Q: The target is an Algoriphagus outer membrane protein with a beta-barrel domain, and the binder is a 66-residue minibinder.

Target sequence: MRSIRVLIFLISVFASISGGYGQENKFDFQVKLGYLSQVNTPKSESPAQYGGYVGYGVFKDSNLGRMTFDLDLNYLSKHTPKELRINNYEGFSLKGQANYLLKIFPIGDSFLYFGPGIAIHQPLKSSGVNNGPSFGANGKIIVPATLGGVRFYFTYDLDFLTGPGFWRNGIGIAFSPNSKN

Starting binder: SIEEAAEEAVAELTEMYQETLKAYKATSGEDGELKEALRKELISLSAGIIFMKIFYAFYLKFVNNN

Modelled complex:
């Protein structure tokens, strides 16, 4: 079943971080959008779902890398026969994600970043046995670019989620309006 | 507070685990597809408590710049 307390926790974390935006311990924020594909089991014959996301990210830089938090609103369409899908994440869900990204090599005046993280997914639609929250590991790559003096990143995310045994790919863009980094 | 929100989320996940475990034990072995789905949900909920604690630890490090 849907967990209201998990949703409240995720929203509270991002409200707290956003409330600190105008203070001494500043962080940069990003606006994100992208595409999703999801496999509901590890087997290649498993049904797949496709969709998109819009999201909000925050980050702080350090000597070794970048800490990130992301809050994404995901949508996955019904694409495969229902009898093949035991995990019903169709429709809207909320994803909270935390990563520690390492500087891999320089690209222009920034870096390609890559690093592990964790993800929490909560479906917003409550139905069936497997519509509870899902948890997992994440791998994230961000590749810097500049267009018209505006910093953005091409992003790739790979989630390995517990419970129903699925993984999710995300390919997208993140804009950093308050940061040259 | 964020600590209280994390604690309440963990408590709710624990409650969901107990409810799912009860349903698992009540499900006939002949309904193997449902029983397997419930087993996977139990694994997910068990791991979820750990992941909630890790996520909260990341938050603390982020806000404390340590």
């Amino acid at each position: 079943m849907r967990s209201i307390r998990v949703l409240i926790f995720l929203i509270s974390v991002f409200a707290s971080i956003s409330g600190g935006y105008g203070q001494e311990n500043k962080f940069d924020f990003q606006v994100k959008l992208g595409y999703l594909s999801q496999v509901n089991t590890p087997k290649s014959e498993s049904p797949a779902q496709y969709g998109g996301y819009v999201g909000y990210g925050v980050f702080k830089d350090s000597n070794l890398g970048r800490m990130t938090f992301d809050l994404d609103l995901n949508y996955l369409s019904k694409h495969t026969p229902k009898e093949l899908r035991i995990n019903n994440y169709e429709g809207f869900s909320l994803k909270g994600q935390a990563n520690y990204l390492l500087k891999i090599f320089p690209i222009g005046d920034s870096f390609l970043y890559f690093g592990p993280g964790i993800a929490i997914h909560q479906p917003l639609k409550s139905s069936g046995v497997n519509n509870g929250p899902s948890f997992g590991a994440n791998g994230k790559i961000i590749v810097p670019a500049t267009l018209g003096g505006v910093r953005f990143y091409f992003t790739y995310d790979l989630d390995f989620l517990t419970g129903p045994g699925f993984w999710r790919n995300g390919i997208g863009i993140a804009f950093s309006p308050n940061s040259k980094n | 507070s964020i600590e209280e929100a994390a604690e309440e989320a963990v408590a709710e996940l624990t409650e969901m685990y107990q409810e799912t475990l009860k349903a698992y034990k009540a499900t006939s072995g002949e309904d193997g597809e449902l029983k397997e789905a419930l087993r996977k949900e139990l694994i997910s909920l068990s791991a979820g408590i750990i992941f909630m604690k890790i996520f909260y630890a990341f938050y603390l490090k982020f806000v404390n710049n340590n």

Where does the binder sit?

A: Its two helices lie against a largely hydrophobic site, formed by the target's N-terminal helix, from about R5 to I17, and by strand residues including M67, F69, A98, I118 and F135. Every structure and every effect on binding here comes from computation, not experiment.

Q: Each step mutates the parent sequence, meaning the best binder so far. How would you classify the effect of F55V on affinity: enhancing, neutral or detrimental?

A: Detrimental, by prediction. F55, on the binder's second helix, reaches both the target's helix, at F9, L10 and V13, and its strands, including F69, A98, I118 and I120. Valine keeps only F9 and V13, so it is probably too short to bridge the two surfaces. F55 stays.

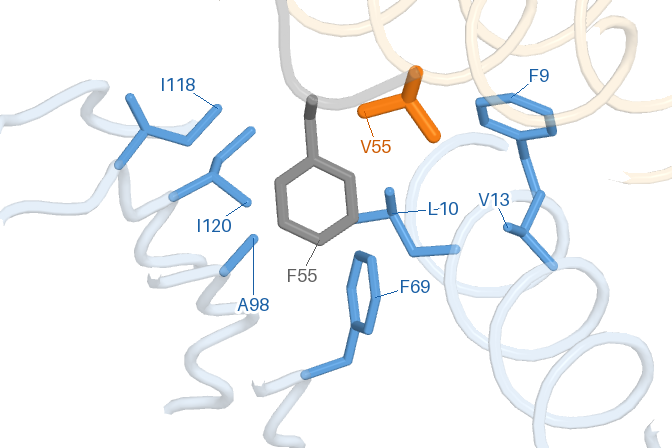
F55V, with the old side chain in gray, the new one in orange, and target residues including F9, V13, F69 and I118 in blue. Here and below, any dashes link polar atoms that lie close in one sampled model; the text goes by what most predictions agree on, which may be fewer bonds.

Q: Does E8Q give better affinity than the parent sequence has?

A: No, predicted affinity is about equal, and E8 stays. This first-helix glutamate forms a salt bridge with target R5, which neutral glutamine only grazes. Binder A37 also gains a contact with target L84. The salt bridge appears dispensable.

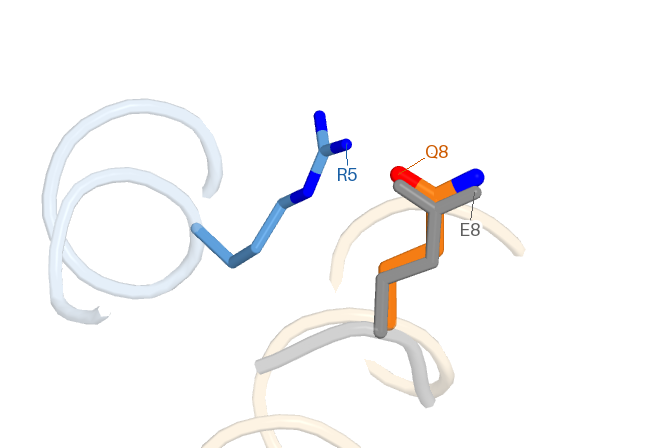
E8Q beside target R5.

Q: Will the target be bound less tightly after K40I/G48A?

A: Yes, less tightly in the model, so neither is kept. On the second helix, K40 and G48 hardly reach the target, whereas I40 meets target P42 and G165, and A48 meets target F135. However, the binder shifts: its I2 loses target V13 and S16, and its F51 loses F135. That may outweigh the gains, though neither mutation can be blamed alone.

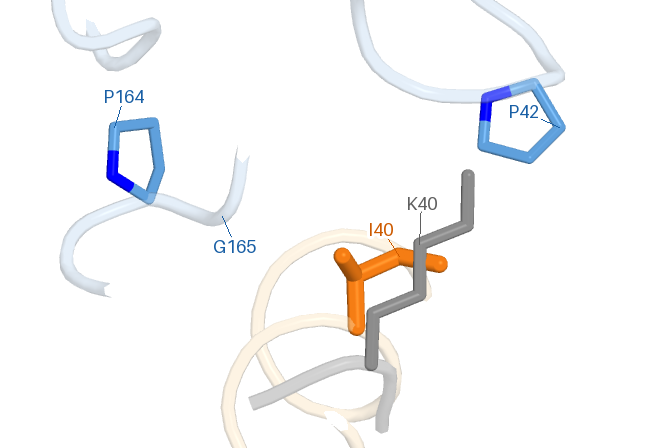
K40I near target P42, P164 and G165, with the old binder laid onto the new pose.

Q: Does I2V raise, lower or preserve binding?

A: It raises predicted binding, and V2 enters the parent sequence. At the start of the first helix, isoleucine rests against target S12, V13 and S16, while valine touches F9, S12 and V13. The smaller hydrophobic branch may sit more comfortably against the target's helix.

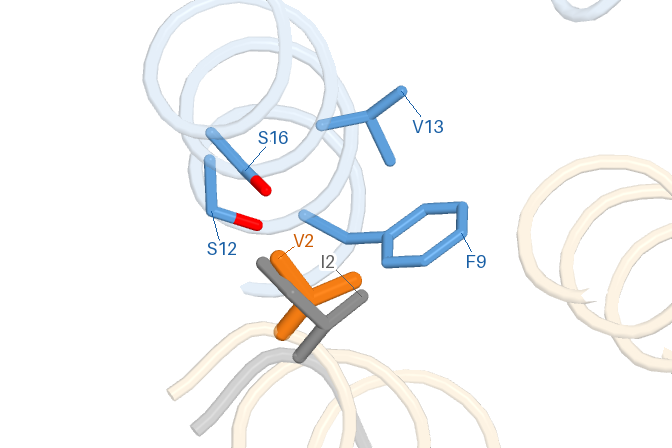
I2V against target F9, S12, V13 and S16.

Q: What happens to binding if we go with F62L?

A: It is predicted to weaken. Near the end of the second helix, F62 nestles among target I17, F27, V58, F59, K60, M67 and F69, with a backbone hydrogen bond to K60. Leucine loses V58 through K60 and that bond, suggesting that this pocket needs the larger ring. F62 stays.

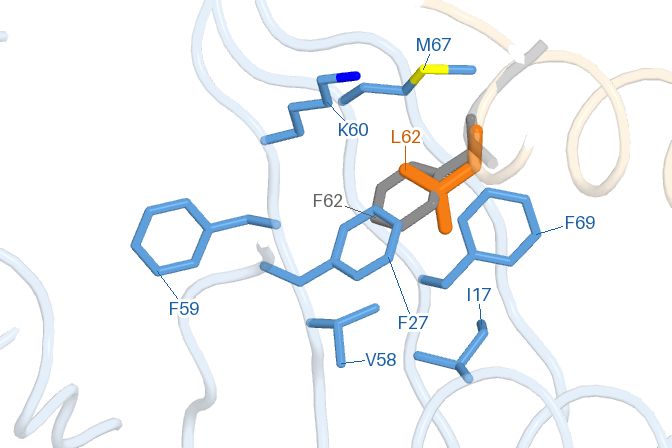
F62L among target I17, F27, V58, F59, K60, M67 and F69.

Q: Is Y59M enhancing, neutral or detrimental for affinity?

A: Detrimental, as modelled, so it is dropped. Y59, on the second helix, contacts target V13, S16, I17 and F69 and hydrogen-bonds to S16. Methionine, lacking the ring and hydroxyl, retains only V13 and F69. Binder F58 also loses target Y100.

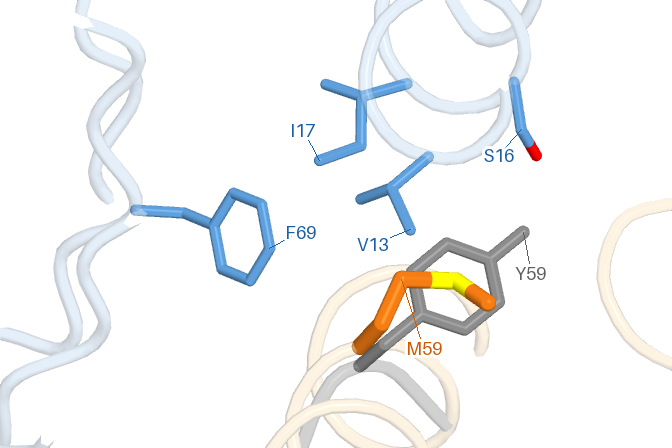
Y59M beside target V13, S16, I17 and F69.

Q: Does Y59L give better affinity than the parent sequence has?

A: No, far poorer predicted affinity, so Y59 stays. Leucine likewise gives up target S16 and I17. The binder also shifts, with its Y56 leaving target F9 and its F62 leaving I17, which may explain why leucine costs more than methionine.

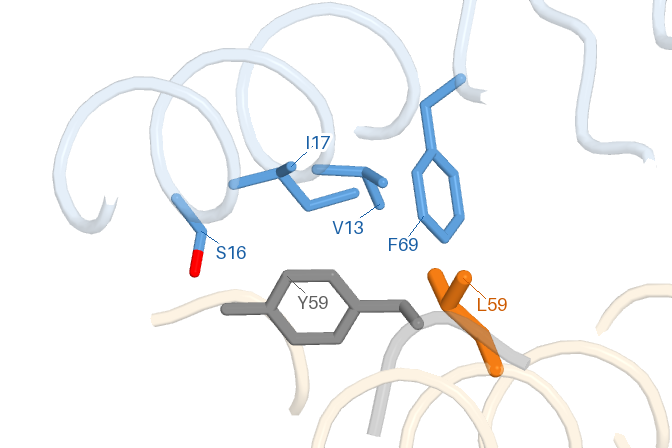
Y59L beside target V13, S16, I17 and F69.

Q: Will the target be bound less tightly after E8R/F55D?

A: Yes, far less tightly by prediction, and both are discarded. The binder cannot be placed reliably, so its new contacts are unknown. Aspartate would put a charge into F55's hydrophobic pocket, and arginine would replace the salt bridge to target R5 with a like charge. Either could contribute.

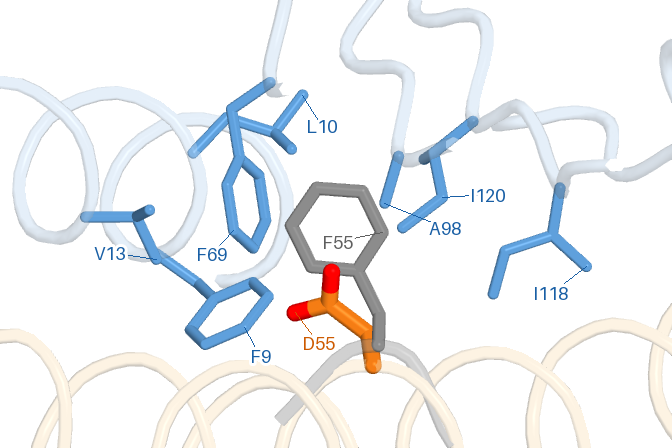
F55D laid onto the earlier design's pose, among target residues including F9, F69, A98 and I118.

Q: Does E12D/G48S raise, lower or preserve binding?

A: It lowers computed binding, so neither is kept. E12, on the first helix, hydrogen-bonds to target S3 and the backbone of R5. The shorter aspartate trades these bonds for a salt bridge with R5, while binder S48 gains a hydrogen bond to the backbone of target P133. The binder shifts, its E8 loses the R5 salt bridge, and its L13 loses target F135. The new polar contacts apparently fail to compensate.

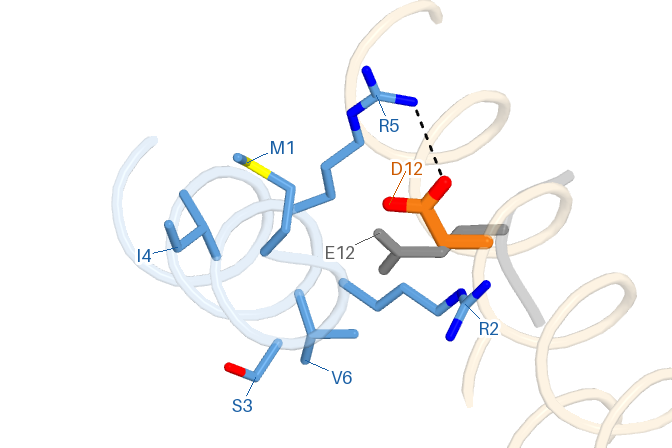
E12D beside target residues M1 through V6.

Q: What happens to binding with V2T/L13M?

A: It gets weaker in the model, and the parent sequence stands. On the first helix, M13 touches target V6 and F135 just as leucine does. T2 keeps target S12 but loses F9 and V13, and binder F55 also loses V13. Threonine's hydroxyl may suit this patch poorly, although the pair doesn't isolate its effect.

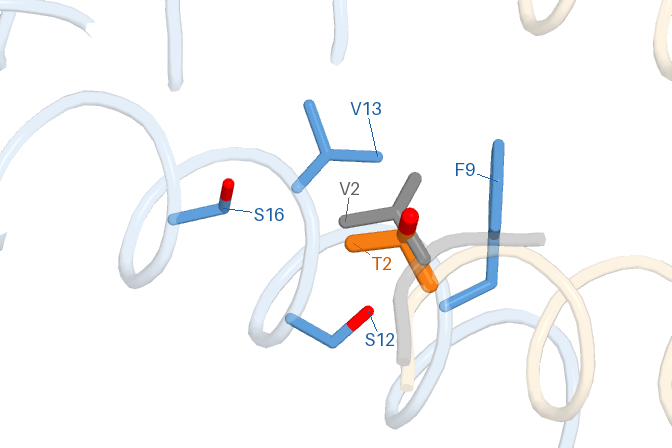
V2T against target F9, S12, V13 and S16.

Q: How would you classify F62R: enhancing, neutral or detrimental?

A: Strongly detrimental to predicted affinity, so F62 stays. No dependable arrangement of the complex emerges. Charged arginine is plausibly a poor match for the hydrophobic pocket that target I17, F27, M67 and F69 form around the phenyl ring.

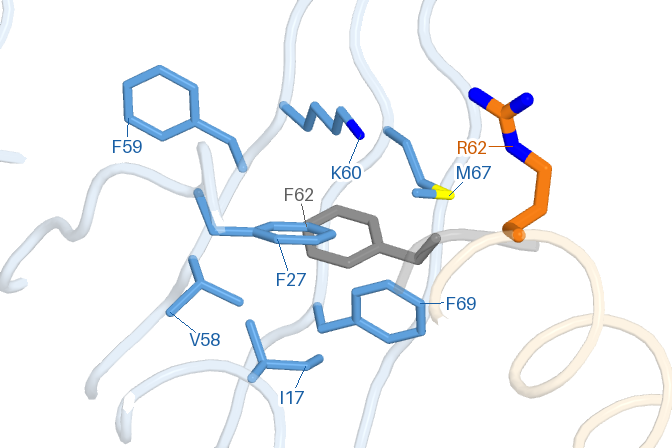
F62R with target residues including I17, F27, K60, M67 and F69.

Q: Does V2S give better affinity than the parent sequence has?

A: No, the expected affinity is far poorer, and V2 stays. Serine only brushes target F9, S12 and V13, where valine makes close contact, and binder F55 loses V13 again. A small polar side chain seems unable to hold this end of the helix against the target.

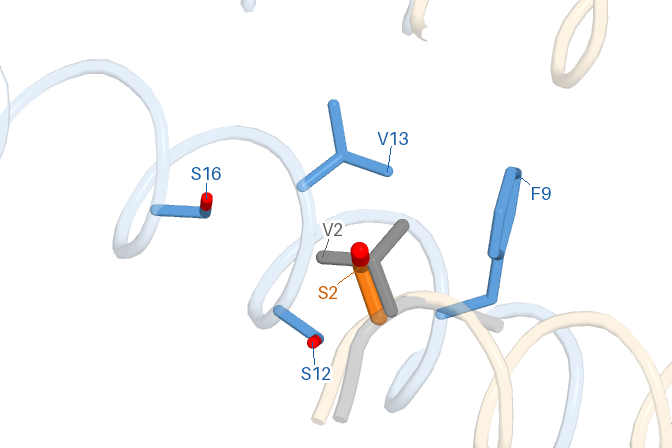
V2S against target F9, S12, V13 and S16.

Q: Will the target be bound less tightly after F58M?

A: No, more tightly by prediction, so M58 joins the parent sequence. On the second helix, F58 lies against target M67, F69, A98, N99 and Y100, and methionine keeps all but F69. The contacts alone don't explain the gain, though a flexible chain may follow the strand surface better than a rigid ring.

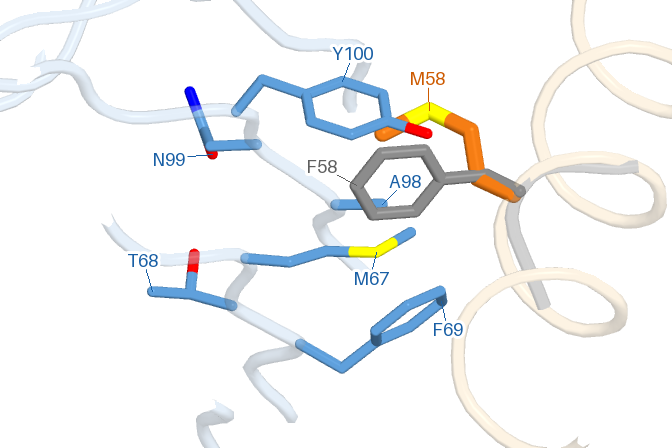
F58M over target M67, T68, F69, A98, N99 and Y100.

Q: Does Y59T raise, lower or preserve binding?

A: It lowers modelled binding sharply, so Y59 stays. Threonine keeps target V13 and F69 but loses I17 and S16, including the hydrogen bond. Methionine and leucine share those losses, which suggests that tyrosine's reach and hydroxyl matter, without explaining why threonine fares worse than methionine.

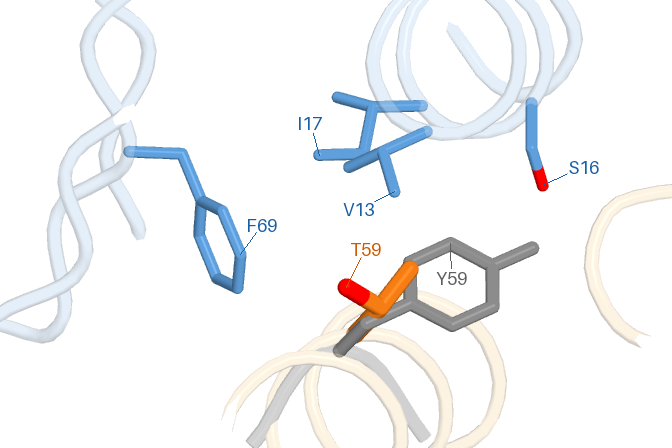
Y59T beside target V13, S16, I17 and F69.

Q: What happens to binding if we go with S44N/M52V?

A: It is predicted to improve, and both second-helix mutations are kept. S44 hydrogen-bonds to target T162, whereas N44 bonds to the backbone of target P133 and F135. V52 keeps methionine's contact with target F9 but loses F135, and binder M16 now meets target S3. The longer amide may anchor the helix better, but neither mutation can be credited alone.

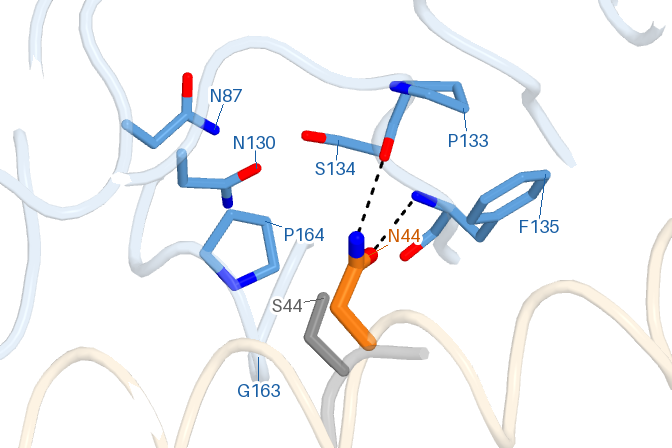
S44N near target residues including P133, S134 and F135.

Q: Which design comes out best overall?

A: The one carrying I2V/S44N/M52V/F58M. It is predicted to bind far better than the starting binder, with a confidently modelled interface.

Final binder: SVEEAAEEAVAELTEMYQETLKAYKATSGEDGELKEALRKELINLSAGIIFVKIFYAMYLKFVNNN

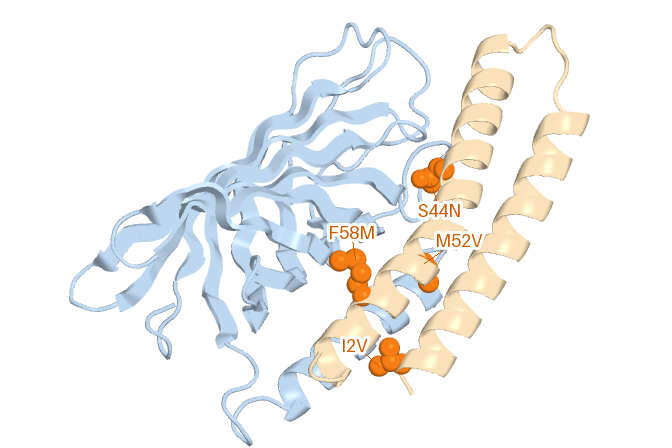
The whole final complex, with the target in pale blue, the binder in pale orange, and side chains that differ from the start as orange spheres.

Q: What does this target want from a binder?

A: The predictions favor an aromatic core on the binder's second helix: F55 bridging the target's helix and strands, Y59 hydrogen-bonding to target S16, and F62 filling the pocket beside target F27 and M67. Around that core, they prefer compact, hydrophobic valine at binder position 2, flexible methionine at 58, and backbone-bonding N44 together with V52. Binder E12 supplies hydrogen bonds near the target's N terminus, while E8's salt bridge appears optional.

They disfavor smaller or charged replacements for the core aromatics and polar residues at binder position 2. Mutating G48 also calls for caution, since both pairs that do so shift the binder and weaken predicted binding despite making new contacts.